Side-chain substitutions in an antibody Fv modelled against a bacterial mRNA interferase

The starting design is an antibody Fv that rests on its target, a bacterial mRNA interferase, mainly through CDR-H2, CDR-H3, CDR-L1 and CDR-L3. All structures and binding effects described here are computed estimates that await experimental confirmation.

Target sequence: MVILQGDIYWLHLSEPKGSEPGYSHPVVIISNDSFNISNINTVSVVLLTSNQKWANIIGNVRLLKGEGNLPKSCIANITQITTINKSELGEKIGKLSNSKIEEIIAGINFYIKRRII

Starting design: VH: QVQLLESGGKLVKPGGSLRLSCAASGFIFSGSDFIWIRQAPGKGLEWISYIDYFTGLTIYADSLMGRFTISRDNAKNSLYLQMNSLRTEDTAVYYCARERDDWGEFFSDEGPFLHWGQGTLVTVSS VL: DIVMTQSPLSLPVTPGEPASISCRSSQSLLDSDDDNYLEWYLQKPGQSPQLLIYLASNRFSGVPDRFSGSGSGTDFTLKISRVEAEDAGVYYCMQDLQFPLTFGGGTKVEIK

Predicted starting complex, target first:
Amino acid sequence: MVILQGDIYWLHLSEPKGSEPGYSHPVVIISNDSFNISNINTVSVVLLTSNQKWANIIGNVRLLKGEGNLPKSCIANITQITTINKSELGEKIGKLSNSKIEEIIAGINFYIKRRII
Amino acid sequence: QVQLLESGGKLVKPGGSLRLSCAASGFIFSGSDFIWIRQAPGKGLEWISYIDYFTGLTIYADSLMGRFTISRDNAKNSLYLQMNSLRTEDTAVYYCARERDDWGEFFSDEGPFLHWGQGTLVTVSS
Amino acid sequence: DIVMTQSPLSLPVTPGEPASISCRSSQSLLDSDDDNYLEWYLQKPGQSPQLLIYLASNRFSGVPDRFSGSGSGTDFTLKISRVEAEDAGVYYCMQDLQFPLTFGGGTKVEIK
């Protein structure tokens, strides 16, 4: 399985039981491809949420329904960065454009950049 | 079915501390976001805090002035509210709620709405 | 903050008659997919709030069809076509579009 920066995956939170569906949330791969294609077992991701409560956070990136094959409009929440095992990824949803990947990286940089207030 | 049961509400003195618990069942706790809402006697409803499932990010109502801490224990299917420096105006019924699941409509029958607990009464009085 | 304004504050109703409750938000509750993040609740005396309507117009499972929600953007209405004794209580609207989550001040429905 080849995991690349800007790919969108379902992140599995629980397994399906019989006819019961499992829980999954979409994430975008933000770690760069030098690390992603390596033997490192992890990737870094940003959570995608459809929760509009996150839309006004500076640095967050809006994604439209259908963009990267997303099933609804959502927000790349640059405050919800995490590192996960590659084995926790489910099905690939799609891939973001390079310009959207760059917007997300810029939002992350804004979030983590040191400030003296 | 989704069940949320708050506990730990009691009488405490001003300046005191109290920890509320919310026991959850009938759904996947570790994939859910949670909130606390309170209702002072004879008053309306007030949202007070939020915790997400993925990173544990927390948000609080400004009115709390940093006195309350929301937390979760996924192994115990439990949500907590630590309340410190309690004031008489904190007297209320405290509800935990499961936040709407924006993606659950694709993977479960849980809809895009809040699921409420039964509430627990906190009284702050001399 | 999104301010939620309900009217009336009190609504006495004769059993069998219709009732209508208004909720107005200070900002649009539409998301980018044209869903209105507005919920209606009934709180009966001594009970926790019960969900009636979600996404402005969808009845929650088990809610009688005499309850209906309508409206979009900033103006929302809950209607009860024929009020029954069990409908007494305080009705709240709530927005779940952005933090902080905010509630209307409530409408007390009393059966005459």
């Amino acid at each position: 399985m080849v995991i690349l920066q800007g790919d969108i995956y379902w992140l599995h939170l629980s397994e399906p039981k019989g006819s019961e569906p499992g829980y999954s949330h979409p994430v975008v791969i933000i770690s760069n491809d030098s690390f992603n294609i390596s033997n490192i077992n992890t990737v870094s991701v940003v959570l995608l949420t459809s929760n509009q409560k996150w839309a006004n956070i500076i640095g967050n990136v809006r994604l439209l329904k259908g963009e990267g094959n997303l099933p609804k409009s959502c927000i790349a929440n640059i405050t919800q960065i995490t590192t996960i095992n590659k084995s926790e990824l489910g099905e690939k949803i799609g891939k973001l454009s390079n310009s959207k990947i760059e917007e997300i990286i810029a939002g992350i940089n804004f979030y983590i950049k040191r400030r003296i207030i | 079915q989704v069940q949320l049961l708050e506990s730990g509400g009691k009488l405490v003195k001003p300046g005191g501390s109290l920890r509320l618990s919310c026991a959850a069942s009938g759904f996947i706790f570790s994939g859910s976001d949670f909130i606390w809402i309170r209702q002072a006697p004879g008053k309306g409803l007030e949202w007070i805090s939020y915790i997400d499932y993925f990173t544990g990010l927390t948000i609080y109502a400004d009115s709390l002035m940093g006195r309350f801490t929301i937390s979760r224990d996924n192994a115990k299917n439990s949500l907590y509210l630590q309340m410190n420096s309690l004031r008489t105006e904190d007297t209320a019924v405290y509800y935990c709620a499961r936040e709407r699941d924006d993606w659950g409509e694709f993977f479960s029958d849980e809809g895009p709405f809040l699921h409420w607990g039964q509430g627990t009464l906190v009284t702050v009085s001399s | 903050d999104i301010v939620m304004t309900q009217s009336p504050l009190s609504l006495p109703v004769t059993p069998g008659e219709p009732a209508s409750i208004s909720c107005r938000s200070s900002q649009s509750l539409l998301d980018s997919d044209d869903d209105n993040y507005l919920e209606w609740y009934l709180q009966k005396p001594g009970q926790s709030p019960q969900l009636l309507i979600y996404l402005a117009s969808n009845r929650f499972s088990g809610v009688p069809d005499r309850f209906s929600g309508s409206g979009s953007g900033t103006d929302f209405t809950l209607k009860i076509s024929r009020v029954e004794a069990e409908d007494a209580g305080v009705y709240y609207c709530m927005q779940d579009l952005q933090f902080p989550l905010t509630f209307g001040g409530g409408t007390k429905v009393e059966i005459k």

Numbering is sequential along each chain. Binder residues carry the prefix VH or VL, and all others belong to the target. In CDR-H2, VH Y53 and VH F54 cover the strand residues L11, L13, H25, L47 and T82. In CDR-H3, VH D102 hydrogen-bonds to the loop at S50 and N51, while VH W103 lies against P26, P71 and their neighbours. CDR-L1 reaches S73, and CDR-L3 gathers around the helical K53, which forms salt bridges with VH E99 and VL D96. Each variant is built on the best design so far, termed the parent, and compared with it.

For VH F54→M + VH D102→L, predicted binding is steady. The methionine in CDR-H2 keeps L47 but exchanges L11 and T82 for L13. The leucine in CDR-H3 still touches S50, although its side chain cannot make the aspartate's hydrogen bonds. New bonds from VH Y50 to N51 and VH T55 to Q80 may compensate. The parent is retained.

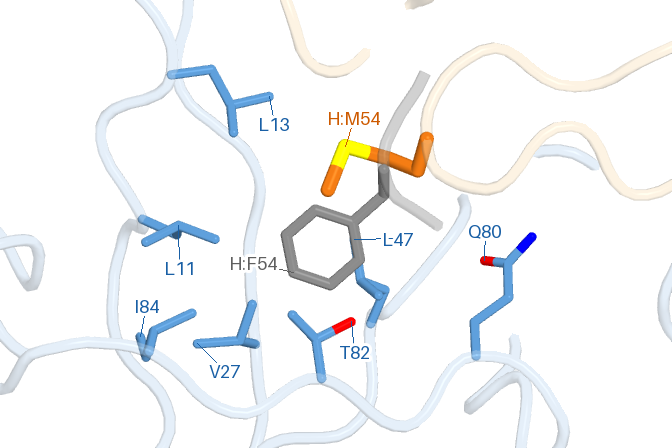
VH F54→M near target L11, L13, L47 and T82, with the old side chain gray, the new one orange and target residues blue. Throughout, dashed lines are the polar contacts of just the one model drawn; the discussion ignores those that don't recur across predictions.

On this prediction, VH L57→W + VH S108→G + VL D33→E would make binding no different. The tryptophan in CDR-H2 adds I57 to the leucine's contact with W54, but VH I59 and VL F99 lose W54. The longer acid in CDR-L1 preserves the bonds to S73 and reaches K65. VH 108, in CDR-H3, makes no lasting contact in either form. None is adopted.

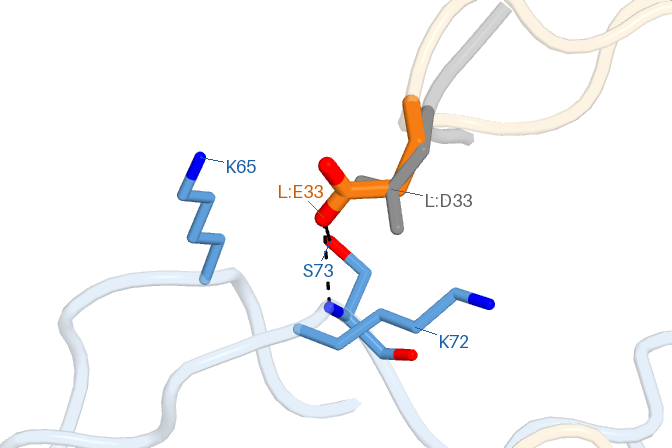
VL D33→E beside target K65, K72 and S73.

With VH I28→T + VH R100→E + VH E110→D, modelled binding holds steady against the parent. The threonine in CDR-H1 settles against Y23, which the isoleucine only grazed. In CDR-H3, removing the arginine relieves a like-charge approach to K53 but costs a hydrogen bond to N51, and VH 110 stays out of contact. The pose shifts, with VH W103 leaving P71, K72 and C74. The parent stands.

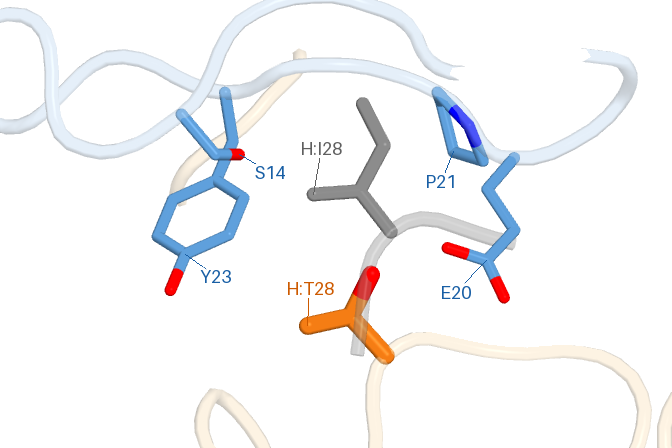
VH I28→T near target S14 and Y23.

The predicted outcome for VH Y53→F + VH E105→R + VL D34→G is a gain over the parent. Without its hydroxyl, the CDR-H2 ring gives up a hydrogen bond to H25 but packs against Y23 and L47 as well as L13 and H25. This largely apolar patch plausibly suits phenylalanine, and H25 finds another partner in VH D102. The arginine in CDR-H3 reaches W10, whereas the glutamate had no stable contact; VL 34, in CDR-L1, has none before or after. The three cannot be credited separately, and all are carried forward.

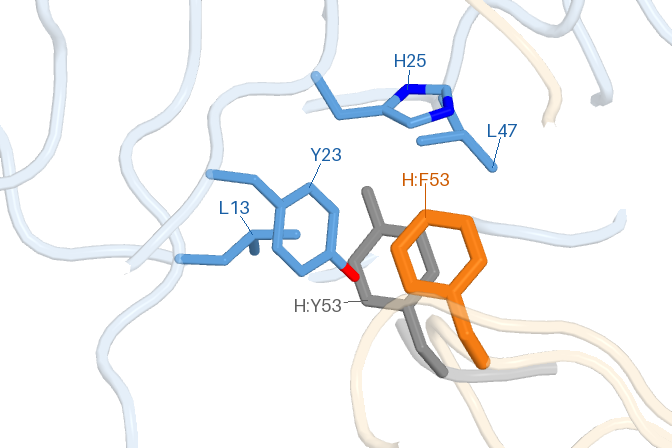
VH Y53→F among target L13, Y23, H25 and L47.

For VH T55→L + VL F99→E, computed binding is unchanged. The leucine in CDR-H2 lies against Q80 as the threonine did, and VH L57 joins it there. The glutamate in CDR-L3 packs against K53 like the ring it replaces, without forming a salt bridge. Meanwhile VH D102 loses H25 and T49. The pair is set aside.

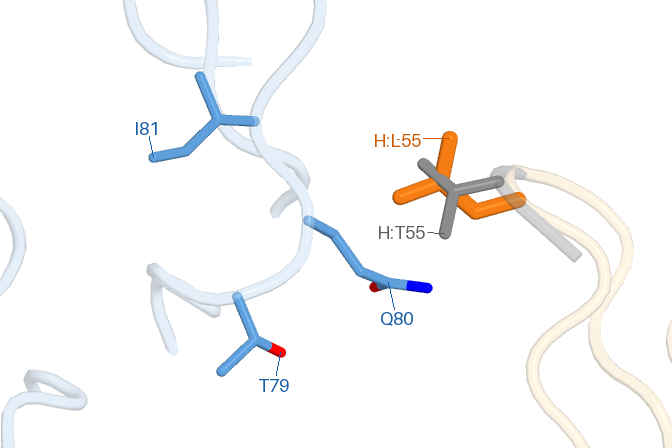
VH T55→L beside target T79, Q80 and I81.

On this prediction, VL L97→I + VL F99→L would leave binding much as it is. Within CDR-L3, the leucine maintains contact with K53, but the β-branched isoleucine loses both the packing on Q52 and a main-chain hydrogen bond with K53. VH D102 trades H25 and T49 for a salt bridge with K72, which may offset the cost. The parent is kept.

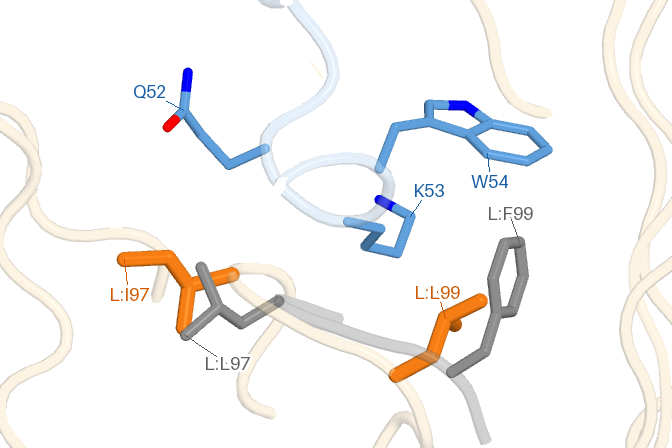
VL L97→I + VL F99→L near target Q52, K53 and W54.

With VH T55→L + VL D96→N, modelled binding improves greatly over the parent. The leucine again shares Q80 with VH L57. In CDR-L3, the asparagine replaces a salt bridge and a main-chain bond to K53 with a neutral hydrogen bond, and elsewhere VL S32 bonds to R62. These contacts do not readily explain so large a gain, although a neutral amide may be cheaper to bury than a carboxylate. The earlier tie involving VH T55→L points towards the asparagine, but VL F99→E could have masked a benefit there. This variant becomes the parent.

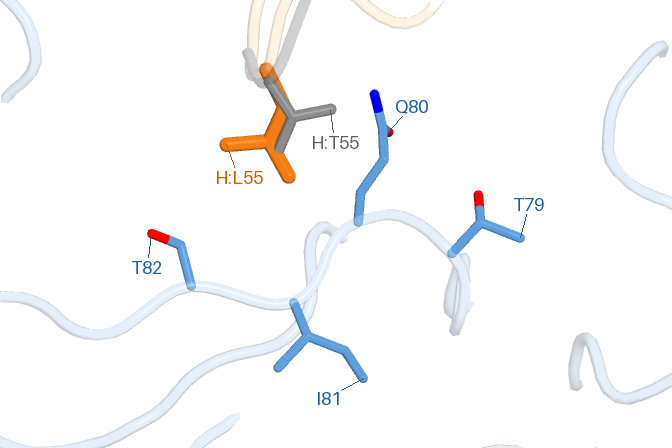
VH T55→L with target T79, Q80, I81 and T82.

The computed outcome for VH S30→G + VL L101→M, relative to the parent, is a gain. The glycine in CDR-H1 gives up a marginal contact with S14, and the flexible methionine in CDR-L3 packs against K53 as the leucine did. The benefit may be indirect: VH Y50 now also packs on K53, VH F106 meets P26, and the VH R105 backbone bonds to K72, while VH W103 leaves H25, P71 and K72. Both substitutions are carried forward.

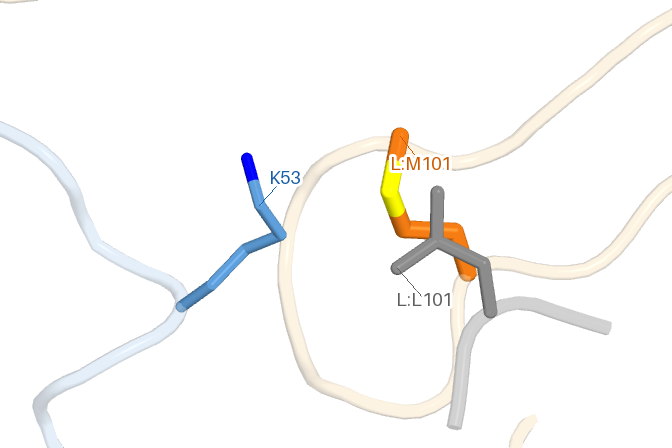
VL L101→M beside target K53.

For VH F53→Y + VH L57→I + VH F106→W, predicted binding is much lower. The tyrosine restores the hydrogen bond to H25 but loses Y23 and L47. The isoleucine adds T79 to W54 and Q80, and the tryptophan in CDR-H3 extends from P26 and P71 to S50, K72 and C74. Broader contact thus brings no net advantage, perhaps because the hydroxyl displaces the VH 53 ring from its apolar seat. The parent is retained.

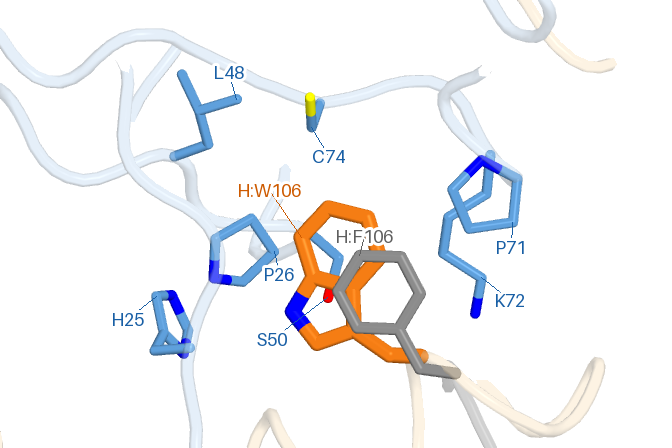
VH F106→W among target P26, S50, P71, K72 and C74.

On this prediction, VH F53→Y + VH F106→W + VL Y37→N would make binding far weaker. The tyrosine bonds to H25 and keeps Y23 this time, but again loses L47. The tryptophan now finds no stable contact, so its earlier fit appears to depend on context. In CDR-L1, the small asparagine fails to reach Q52, against which the aromatic ring lay. The variant is discarded.

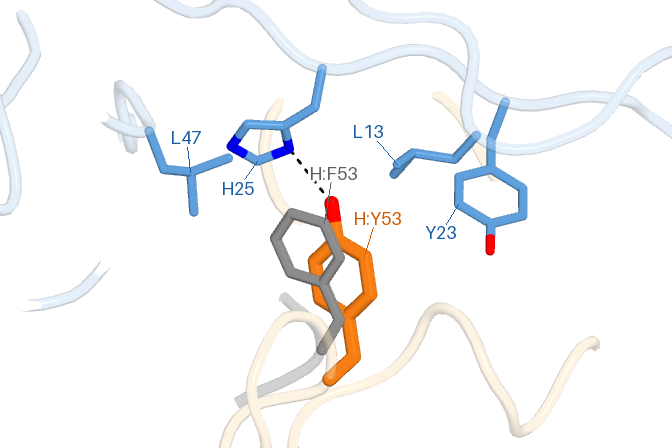
VH F53→Y with target L13, Y23, H25 and L47.

With VH F53→E + VH D102→I + VH R105→Q, modelled binding deteriorates against the parent. The glutamate holds H25 but abandons L13, Y23 and L47, as might be expected of a charge on an apolar patch. The isoleucine only brushes S50, where the aspartate bonded to H25, T49, S50 and N51, and the glutamine loses the main-chain bond to K72. VH D101 moves onto H25 and T49, apparently without making up the deficit. None is kept.

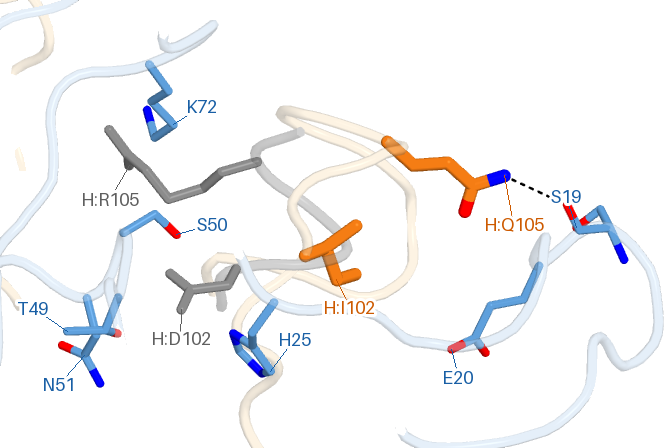
VH D102→I + VH R105→Q near target H25, T49, S50, N51 and K72.

The predicted outcome for VH F53→Y + VH R105→E is a large loss relative to the parent. Both restore starting residues. The tyrosine once more bonds to H25 and loses L47, while VH D102 is parted from H25. The glutamate makes no lasting contact, forfeiting the bond to K72. The recurrence of this tyrosine in large losses implicates it, although it never appears alone. The parent stands.

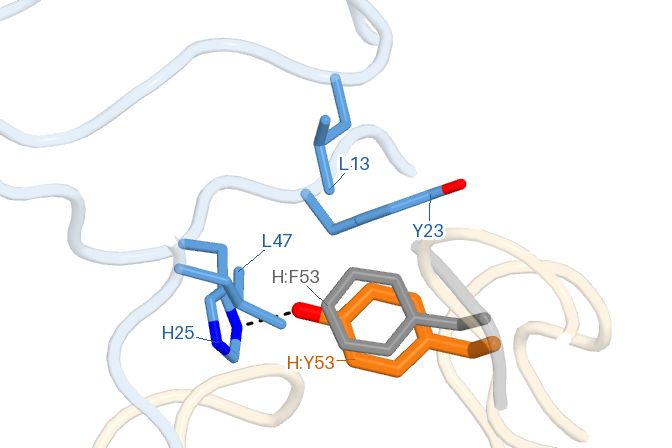
VH F53→Y beside target L13, Y23, H25 and L47.

For VL Y37→G + VL F99→I, computed binding is lower. The glycine leaves Q52 uncovered, and the isoleucine keeps K53 but loses W54. VH E99 and VH D102 also lose their bonds to N51 and H25, respectively. Since other replacements of VL F99 appeared in tied variants, removal of the VL Y37 ring is a plausible cause. The pair is not adopted.

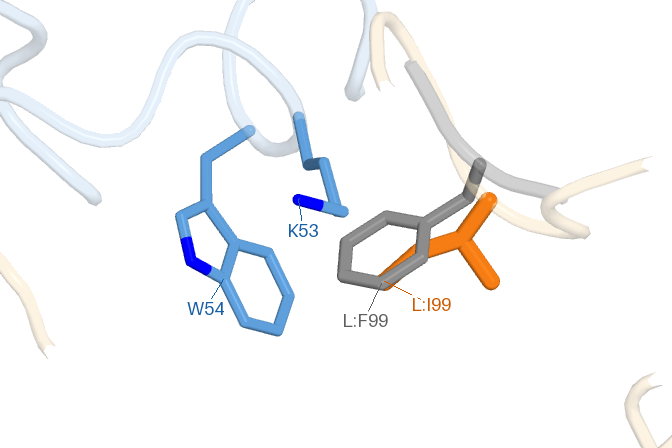
VL F99→I near target K53 and W54.

On this prediction, VH D102→G + VL D33→L would make binding weaker. The glycine offers only a main-chain bond to K72 in place of the aspartate's network from H25 to N51. The leucine cannot reproduce the hydrogen bonds to S73 and merely skims it and L64. Both sites probably benefit from polar acceptors, and the parent is retained.

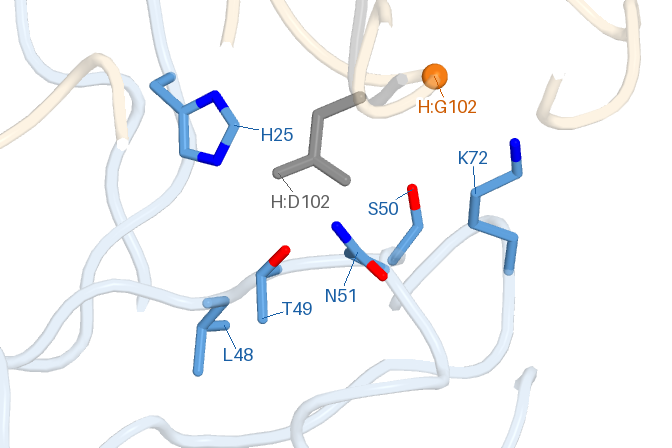
VH D102→G with target H25, T49, S50, N51 and K72.

The best design overall carries VH S30→G + VH Y53→F + VH T55→L + VH E105→R + VL D34→G + VL D96→N + VL L101→M. Its interface is modelled with confidence, and it is predicted to bind far better than the start.

Final design: VH: QVQLLESGGKLVKPGGSLRLSCAASGFIFGGSDFIWIRQAPGKGLEWISYIDFFLGLTIYADSLMGRFTISRDNAKNSLYLQMNSLRTEDTAVYYCARERDDWGRFFSDEGPFLHWGQGTLVTVSS VL: DIVMTQSPLSLPVTPGEPASISCRSSQSLLDSDGDNYLEWYLQKPGQSPQLLIYLASNRFSGVPDRFSGSGSGTDFTLKISRVEAEDAGVYYCMQNLQFPMTFGGGTKVEIK

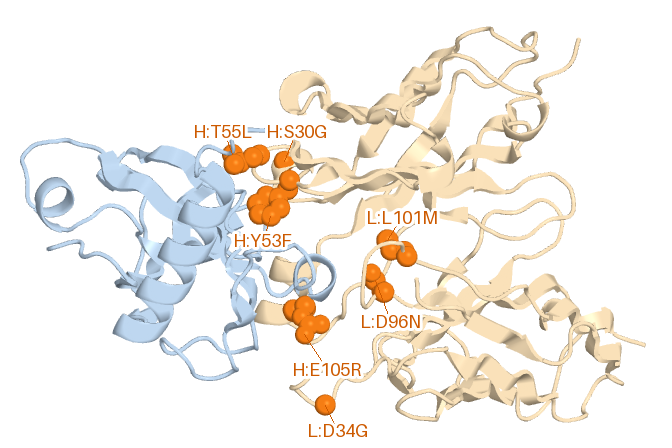
The final complex, with the target pale blue, the binder pale orange and side chains that differ from the start shown as orange spheres.

Although no substitution was tested alone, the predictions favor apolar cover for the target's strands: phenylalanine at VH 53 over L13, Y23, H25 and L47, supported by a hydrophobic VH 54 and leucine at VH 55 against Q80. Around K53 they favor VH E99 as the charged partner, a neutral asparagine at VL 96 and methionine at VL 101, with VL Y37 on Q52 and hydrophobic groups on W54. The polar sites appear to suit an acid at VL 33 for S73 and aspartate at VH 102 for H25 and T49 to N51, although leucine there was tolerated before that network had fully formed. Arginine at VH 105 and phenylalanine at VH 106 complete the interface near K72, P71 and P26. The predictions weigh most consistently against a hydroxyl or charge at VH 53, and more tentatively against small residues at VL 37, tryptophan at VH 106 and loss of the established VH 102 hydrogen bonds.